A nanobody against a secreted protein of Streptomyces leeuwenhoekii

The starting design was a 124-residue nanobody set against a secreted protein from Streptomyces leeuwenhoekii. All structures and effects described here were derived by computation, and none was measured in an experiment.

Target sequence: MKTRKIGAALTVALAALAYAGAPAAADGHVQRFDGSARVTFYSTGEKLKVCDGRKDGHSAVGRLYRSDTGKTYSVWRRAGVGCSTFNYSMPEGTDVKYRACLGNWNNKTYWGCSVRVDDEA

Starting binder: QVKLEESGGGSVQTGGSLRLTCAASGRLSSDVDMGWFRQAPGKEREFVSGINMNTGRTGYADSVKGRFTISRDNAKNTVDLQMNSLKPEDTAIYYCAAVEYRRDGDDYYPYDYWGQGTQVTVSS

Predicted structure:
């Protein structure tokens, strides 16, 4: 899947004055199909929210690729059910790709990843 | 090589029902998630529902909880989405998706598969 959060033509036409500086980057969201791990990317402030949706003994892990470094990072929610938000510093226009996965913090492994979402910081 | 094919789309009146089927051809690994996304005109593609093919564990977007039910048939490698109490805002192209996990030694690689989509139209 390739998802871009650029506003549609309909929203531009309806609120042209309100969208004069049209958002080039938008929020994105992806989750495991069963909701056990969820990731939201906020282009404003370059934040990644990682949510654990179930008490299943596993951590929720965001896997975040950043084009400015060329690397993929593991972003862990370790504190059980609930969400953690992580702030990043990256250049505007950085391509990001992310998935929501399960993981085991003790050995730093991940599996069960969601589909990938492509976005822009 | 996995291919996903959607069927069951069409037009219904508000309050009606449709059943979508996604059939996977080819061999999936033992731990595979399958499910549905949708994209309405002028909107971002969004998650609808999914199921783990081994465990049967399900998930639903809040907007469809209580109205949609996902189910699997492992013998046929299919996933069905029963959509009840349909509303005009459910109008969208519905895409089947799967995530297959492949290991090569200690390495782990998720692979995404997408269907071509099937149109669902709900008239008022």
């Amino acid at each position: 899947m390739k998802t871009r959060k650029i506003g549609a033509a309909l929203t531009v036409a309806l609120a042209a004055l309100a969208y004069a500086g049209a958002p080039a980057a938008a929020d994105g969201h992806v989750q495991r199909f069963d909701g056990s791990a969820r990731v939201t990317f906020y282009s404003t402030g370059e934040k990644l929210k990682v949510c654990d949706g179930r008490k299943d003994g596993h951590s929720a892990v965001g896997r975040l690729y950043r084009s400015d470094t060329g690397k993929t990072y593991s972003v862990w929610r370790r504190a059980g059910v609930g969400c953690s938000t992580f702030n990043y510093s990256m250049p505007e226009g950085t391509d990001v790709k992310y998935r929501a996965c399960l993981g085991n913090w003790n050995n730093k492994t991940y599996w069960g990843c969601s589909v990938r979402v492509d976005d822009e910081a | 090589q996995v291919k996903l094919e959607e069927s069951g789309g069409g037009s219904v009146q508000t309050g009606g029902s449709l059943r979508l089927t996604c059939a996977a051809s080819g061999r999936l690994s033992s731990d595979v998630d399958m499910g549905w996304f949708r994209q309405a005109p002028g909107k971002e593609r969004e998650f609808v529902s999914g199921i783990n093919m081994n465990t049967g564990r399900t998930g639903y977007a809040d907007s469809v909880k209580g109205r949609f039910t996902i189910s699997r048939d492992n013998a046929k490698n299919t996933v069905d989405l029963q959509m009840n109490s349909l509303k005009p805002e459910d109008t969208a192209i519905y895409y089947c998706a799967a995530v297959e996990y492949r290991r090569d030694g200690d390495d782990y690689y998720p692979y995404d598969y997408w269907g071509q989509g099937t149109q669902v139209t709900v008239s008022s």

Residues are numbered sequentially along each chain, without an antibody numbering scheme. The binder's framework residues F37 and F47 lay against target F33, while its F37, V99, D112 and W114 surrounded target V115. In CDR1, D33 formed a salt bridge with target R32. In CDR2, R57 and T58 met target R54, and G59 shared a backbone hydrogen bond with target F33. In CDR3, Y101 and P110 rested on target C113, and D112 paired with target R99.

Step 1. The replacements Y101→R and Y108→D, made together in CDR3, came out behind the starting design in the prediction. Y101 had lain against target G112 and C113 and hydrogen-bonded to their backbone, whereas Y108 had only grazed target Y110. The variant had no reliable pose. Losing the Y101 contacts was a plausible cause, but the effects could not be separated, and neither replacement was kept.

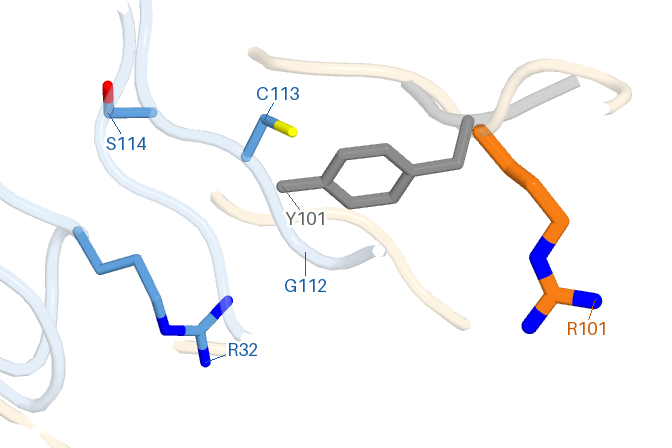
Y101→R laid onto the earlier pose, with the old side chain in gray, the new one in orange and target R32, G112, C113 and S114 in blue. These views use one predicted model apiece and draw its polar contacts as dashes; the description keeps to bonds found in a majority of the models.

Step 2. Y108→L alone came out far ahead in the prediction and became the best design so far. The tyrosine had brushed target Y110, and the leucine made no consistent contact with the target, so the contacts did not explain the gain. A smaller nonpolar side chain may have suited the conformation of CDR3.

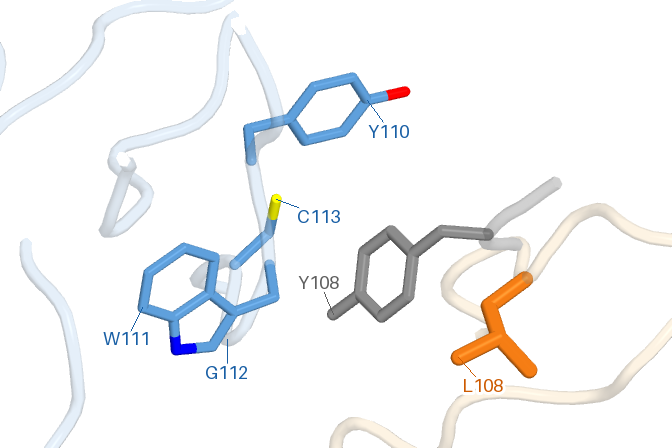
Y108→L near target Y110, W111, G112 and C113.

Step 3. With G59→N in CDR2, the design fell far behind in the prediction, and the replacement was dropped. The glycine had hydrogen-bonded, backbone to backbone, with target F33, but the variant could not be placed with confidence. In this sequence context, there may have been little room for a side chain so near the target's main chain.

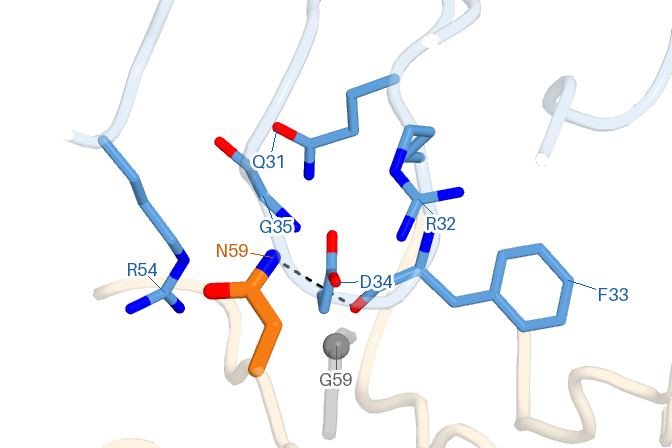
G59→N beside target Q31 to G35 and R54.

Step 4. N52→L, also in CDR2, came out ahead in the prediction and was carried forward alongside L108. The asparagine had made no lasting contact, whereas the leucine lay against target D34. The pose shifted, and binder D33 lost its salt bridge with target R32. The added packing may have outweighed that loss, since exposed salt bridges often contribute little.

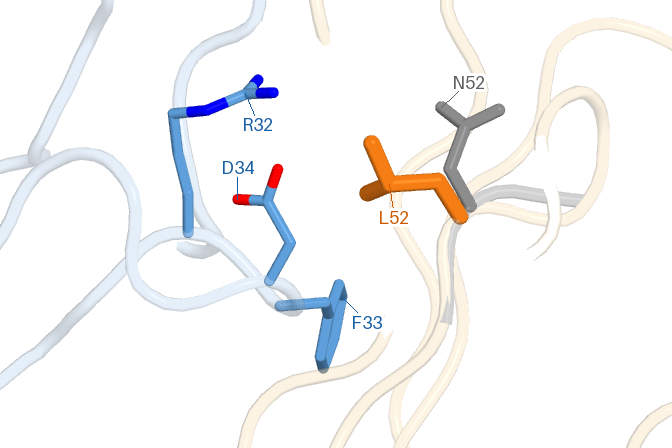
N52→L beside target R32, F33 and D34.

Step 5. Y101→Q left the design far behind in the prediction and was rejected. No dependable pose remained once the tyrosine's contacts with target G112 and C113 were removed. Glutamine can form hydrogen bonds but, like the arginine of step 1, lacks an aromatic ring. This suggested that the site needed a broad, rigid face to lie along the target backbone.

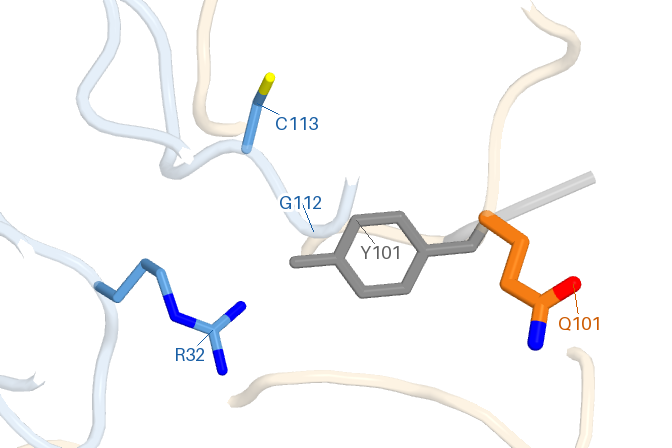
Y101→Q laid onto the earlier pose, near target R32, G112 and C113.

Step 6. Y109→D in CDR3 came out about level with the best design so far in the prediction and was not retained. Neither side chain held a steady contact with the target. The pose moved, and binder V99 parted from target S114, but the new charge found no partner, consistent with the lack of an effect.

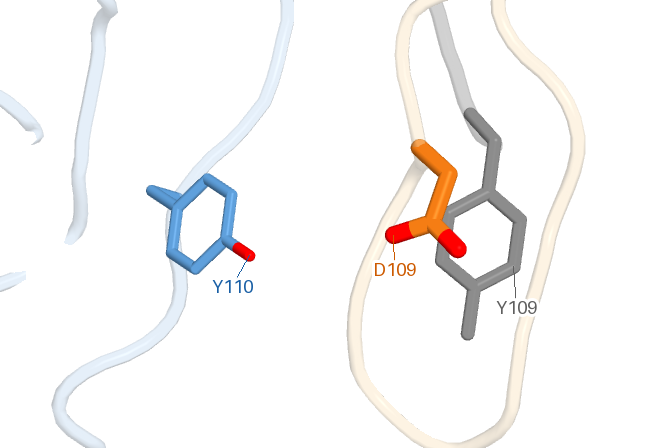
Y109→D near target Y110.

Step 7. The prediction put P110→D in CDR3 far behind, so the proline stayed. It had rested against target R99 and C113. In the altered pose, the aspartate instead hydrogen-bonded to target S84 and touched target F86, on a different patch, and binder V99 lost target S114. Although an acid might have paired with target R99, it apparently could not stand in for the compact, nonpolar ring.

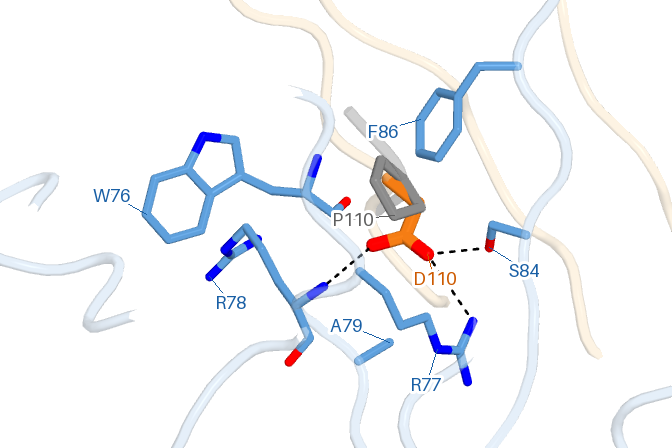
P110→D with the old binder laid onto the new pose, near target W76 to A79, S84 and F86.

Step 8. M34→D in CDR1 also finished far behind in the prediction and was discarded. Both residues made only marginal contact with target F33, yet the pose changed, costing the hydrogen bond from binder T58 to target R54 and the contact of binder V99 with target S114. This methionine usually points into the nanobody core, where a charge could have disturbed the support for the loops.

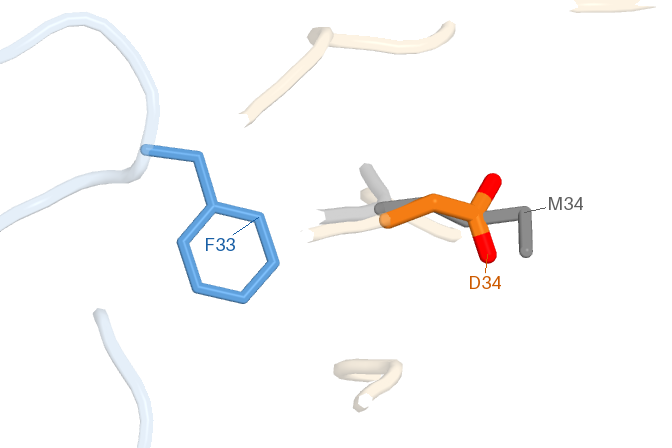
M34→D near target F33.

Step 9. Combining G59→N with L108→D gave a variant that came out far behind in the prediction, and neither was kept. N59 exchanged the glycine's bond to target F33 for a hydrogen bond to the backbone of target D34. D108 bonded to the backbone of target G112, where the leucine had made no stable contact. However, binder V99 came away from target S114 and V115 as the pose shifted. The new polar contacts may not have compensated for that lost packing, though neither replacement could be singled out.

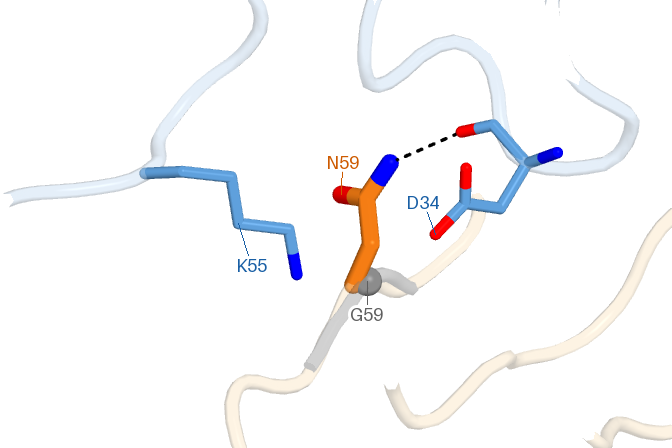
G59→N with the old binder laid onto the new pose, near target D34 and K55.

Step 10. P110→R came out far behind in the prediction and was set aside. The proline's fit against target R99 and C113 gave way to an uncertain pose. Arginine is long and flexible and would have brought a positive charge close to target R99, so both crowding and repulsion were possible causes.

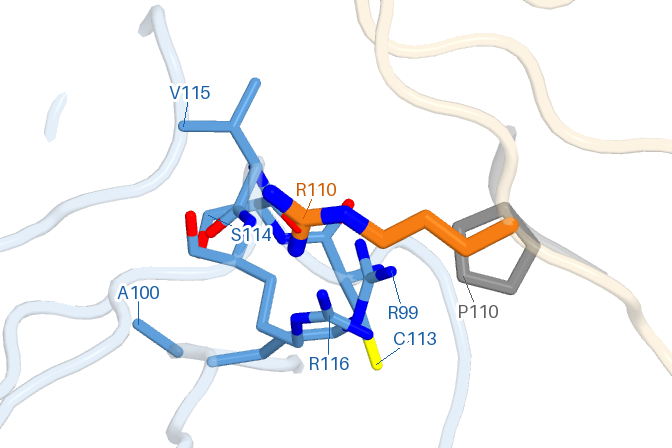
P110→R laid onto the earlier pose, near target R99, A100 and C113 to R116.

Step 11. P110→L fell behind in the prediction, by less than the charged replacements had, and was not adopted. Leucine preserved the contacts with target R99 and C113. With a shift in pose, binder L108 reached target Y110 while binder V99 lost target S114. Nonpolar character thus seemed to supply part of what this position needed, with proline's shape or backbone constraint perhaps supplying the rest.

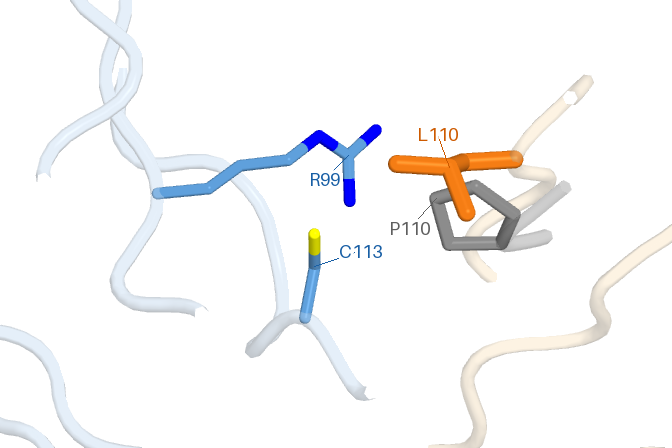
P110→L against target R99 and C113.

Step 12. For A97→Q, at the base of CDR3, the prediction placed the design far behind, and alanine was retained. Its methyl group had sat at the edge of contact with target F33 and V115. The glutamine variant had no well-defined pose, possibly because a longer, polar side chain intruded between these hydrophobic residues.

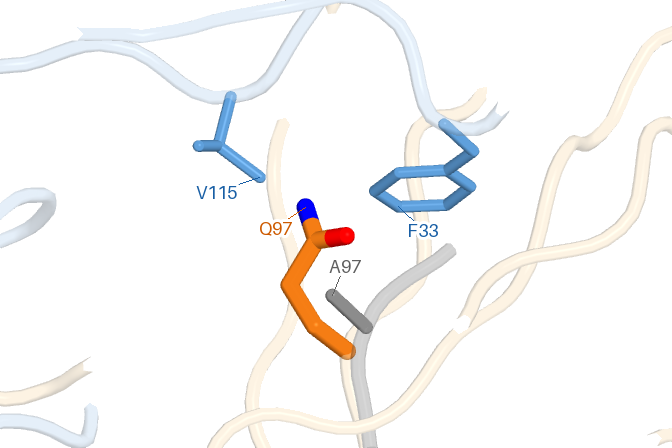
A97→Q near target F33 and V115.

Step 13. G35→D in the binder's CDR1 came out far behind in the prediction and was abandoned. The glycine had lightly touched target F33, and no trustworthy pose was found with aspartate. The absence of a side chain probably left room for the target's ring, which a carboxylate would have crowded.

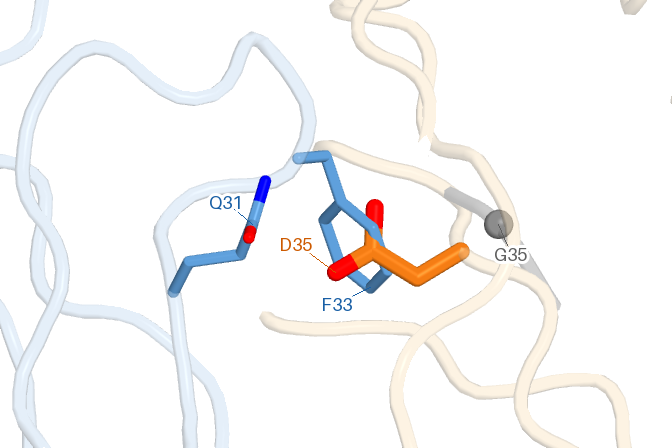
G35→D laid onto the earlier pose, near target Q31 and F33.

Step 14. I51→Y in CDR2 ended behind the best design so far in the prediction, so isoleucine remained. Either residue only skimmed target F33, but with tyrosine the pose moved and the backbone hydrogen bond between binder T58 and target R54 disappeared. The effect was probably indirect, with the bulkier ring altering how CDR2 sat on the nanobody core.

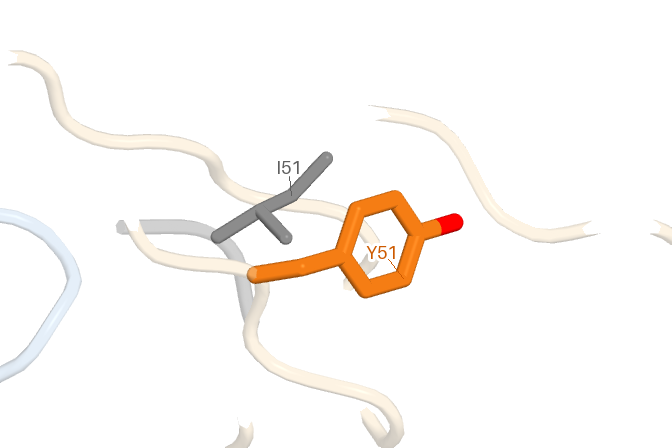
I51→Y, with no target residue close enough to be drawn.

Step 15. G50→K in CDR2 put the design far behind in the prediction and was not carried forward. Like binder G35, this glycine had bordered target F33, and its replacement left the pose unresolved. A long, charged side chain would likely have obstructed the space around the aromatic ring.

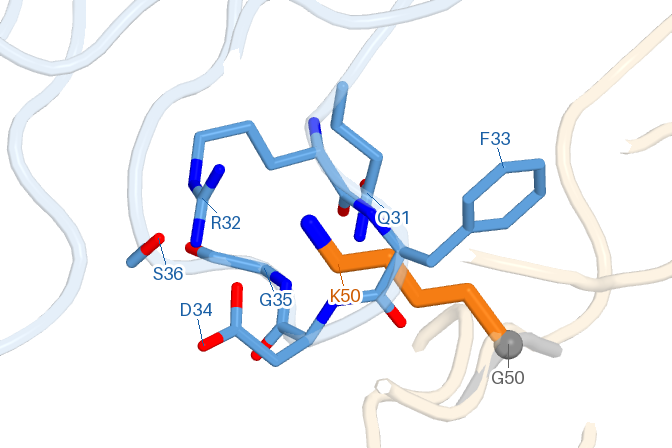
G50→K laid onto the earlier pose, near target Q31 to S36.

Step 16. G35→V came out far behind in the prediction, and the glycine stayed. Valine did not maintain even the glycine's slight contact with target F33. In the shifted pose, binder L52 reached target F33 and the backbone of binder P110 bonded to target R99. However, binder F37, L52 and T58 lost their respective contacts with target F33, D34 and R54. Together with step 13, this suggested that added bulk was a problem here even without charge.

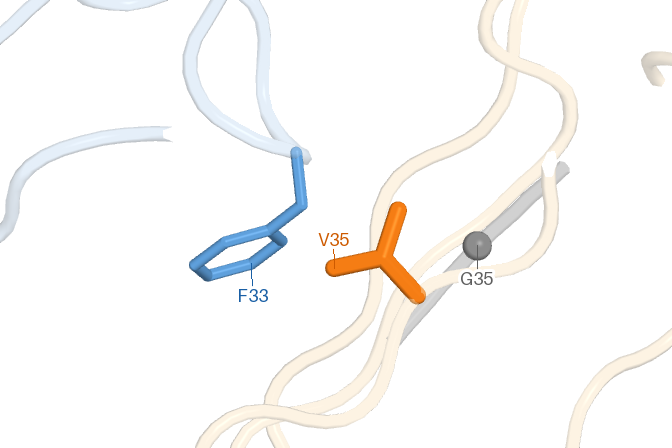
G35→V near target F33.

Step 17. L52→F landed far behind in the prediction, leaving leucine in place. The phenylalanine touched target F33 as well as target D34, the leucine's partner. But the pose changed, and the backbone hydrogen bonds from binder T58 to target R54 and from binder G59 to target F33 were lost. The larger ring may have levered CDR2 out of position.

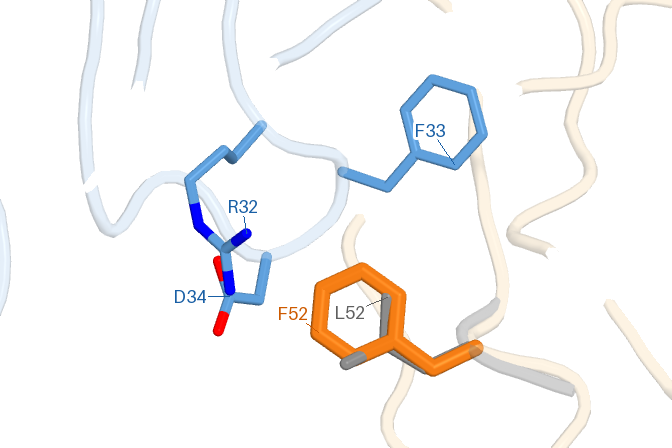
L52→F with the old binder laid onto the new pose, near target R32, F33 and D34.

Step 18. G59→N together with Y109→D came out ahead in the prediction, and both were kept. In place of the glycine's backbone bond to target F33, N59 hydrogen-bonded to target Q31 and lay against target D34 and G35. D109 formed a salt bridge with target R99, where the tyrosine had lacked a steady partner. The shifted pose also brought binder L52 against target F33 and binder D107 against target T109, with a backbone hydrogen bond from D107 to target Y110. Neither replacement had helped alone, although G59→N had been tested singly only before L52 was introduced. They may have jointly favored a pose in which both found partners.

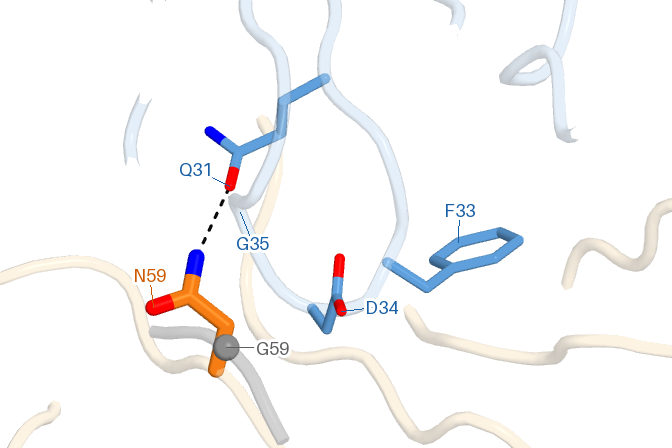
G59→N beside target Q31, F33, D34 and G35.

The best design overall carried N52→L, G59→N, Y108→L and Y109→D. It came out far ahead of the start in the prediction, with a confidently modelled interface.

Final binder: QVKLEESGGGSVQTGGSLRLTCAASGRLSSDVDMGWFRQAPGKEREFVSGILMNTGRTNYADSVKGRFTISRDNAKNTVDLQMNSLKPEDTAIYYCAAVEYRRDGDDLDPYDYWGQGTQVTVSS

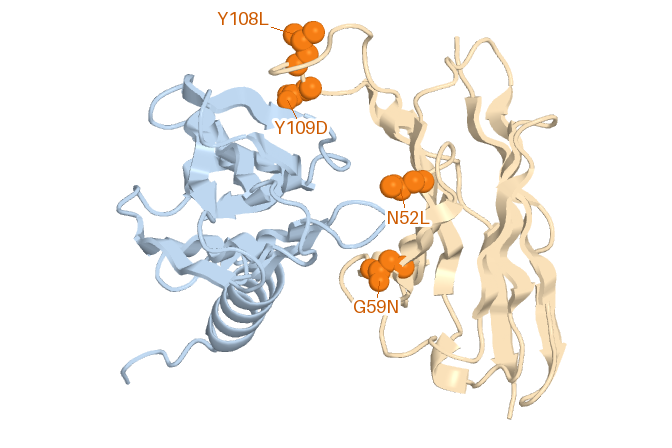
The final complex, with the target in pale blue, the binder in pale orange and the side chains that differ from the start as orange spheres.

The predictions favored a hydrophobic surface around target F33 and V115, supplied by binder F37, F47, L52, V99 and W114, with small residues at binder positions 35, 50 and 97 apparently leaving room. Leucine suited position 52 better than asparagine or phenylalanine. Near target G112 and C113, the binder fared best with an aromatic hydrogen-bonding residue at 101 and proline at 110.

Polar contacts bordered this center. Binder D109 and D112 paired with target R99, binder R57 with target D34, and binder D107 with the backbone of target Y110. N59 was favored only in combination with D109, and L108 was preferred to tyrosine for reasons the contacts did not reveal. The predictions argued against added bulk or charge beside target F33, charge at binder position 110, and disruption of the probable core residues M34 and I51. A new contact was not enough on its own, as several variants gained one while losing others and came out behind.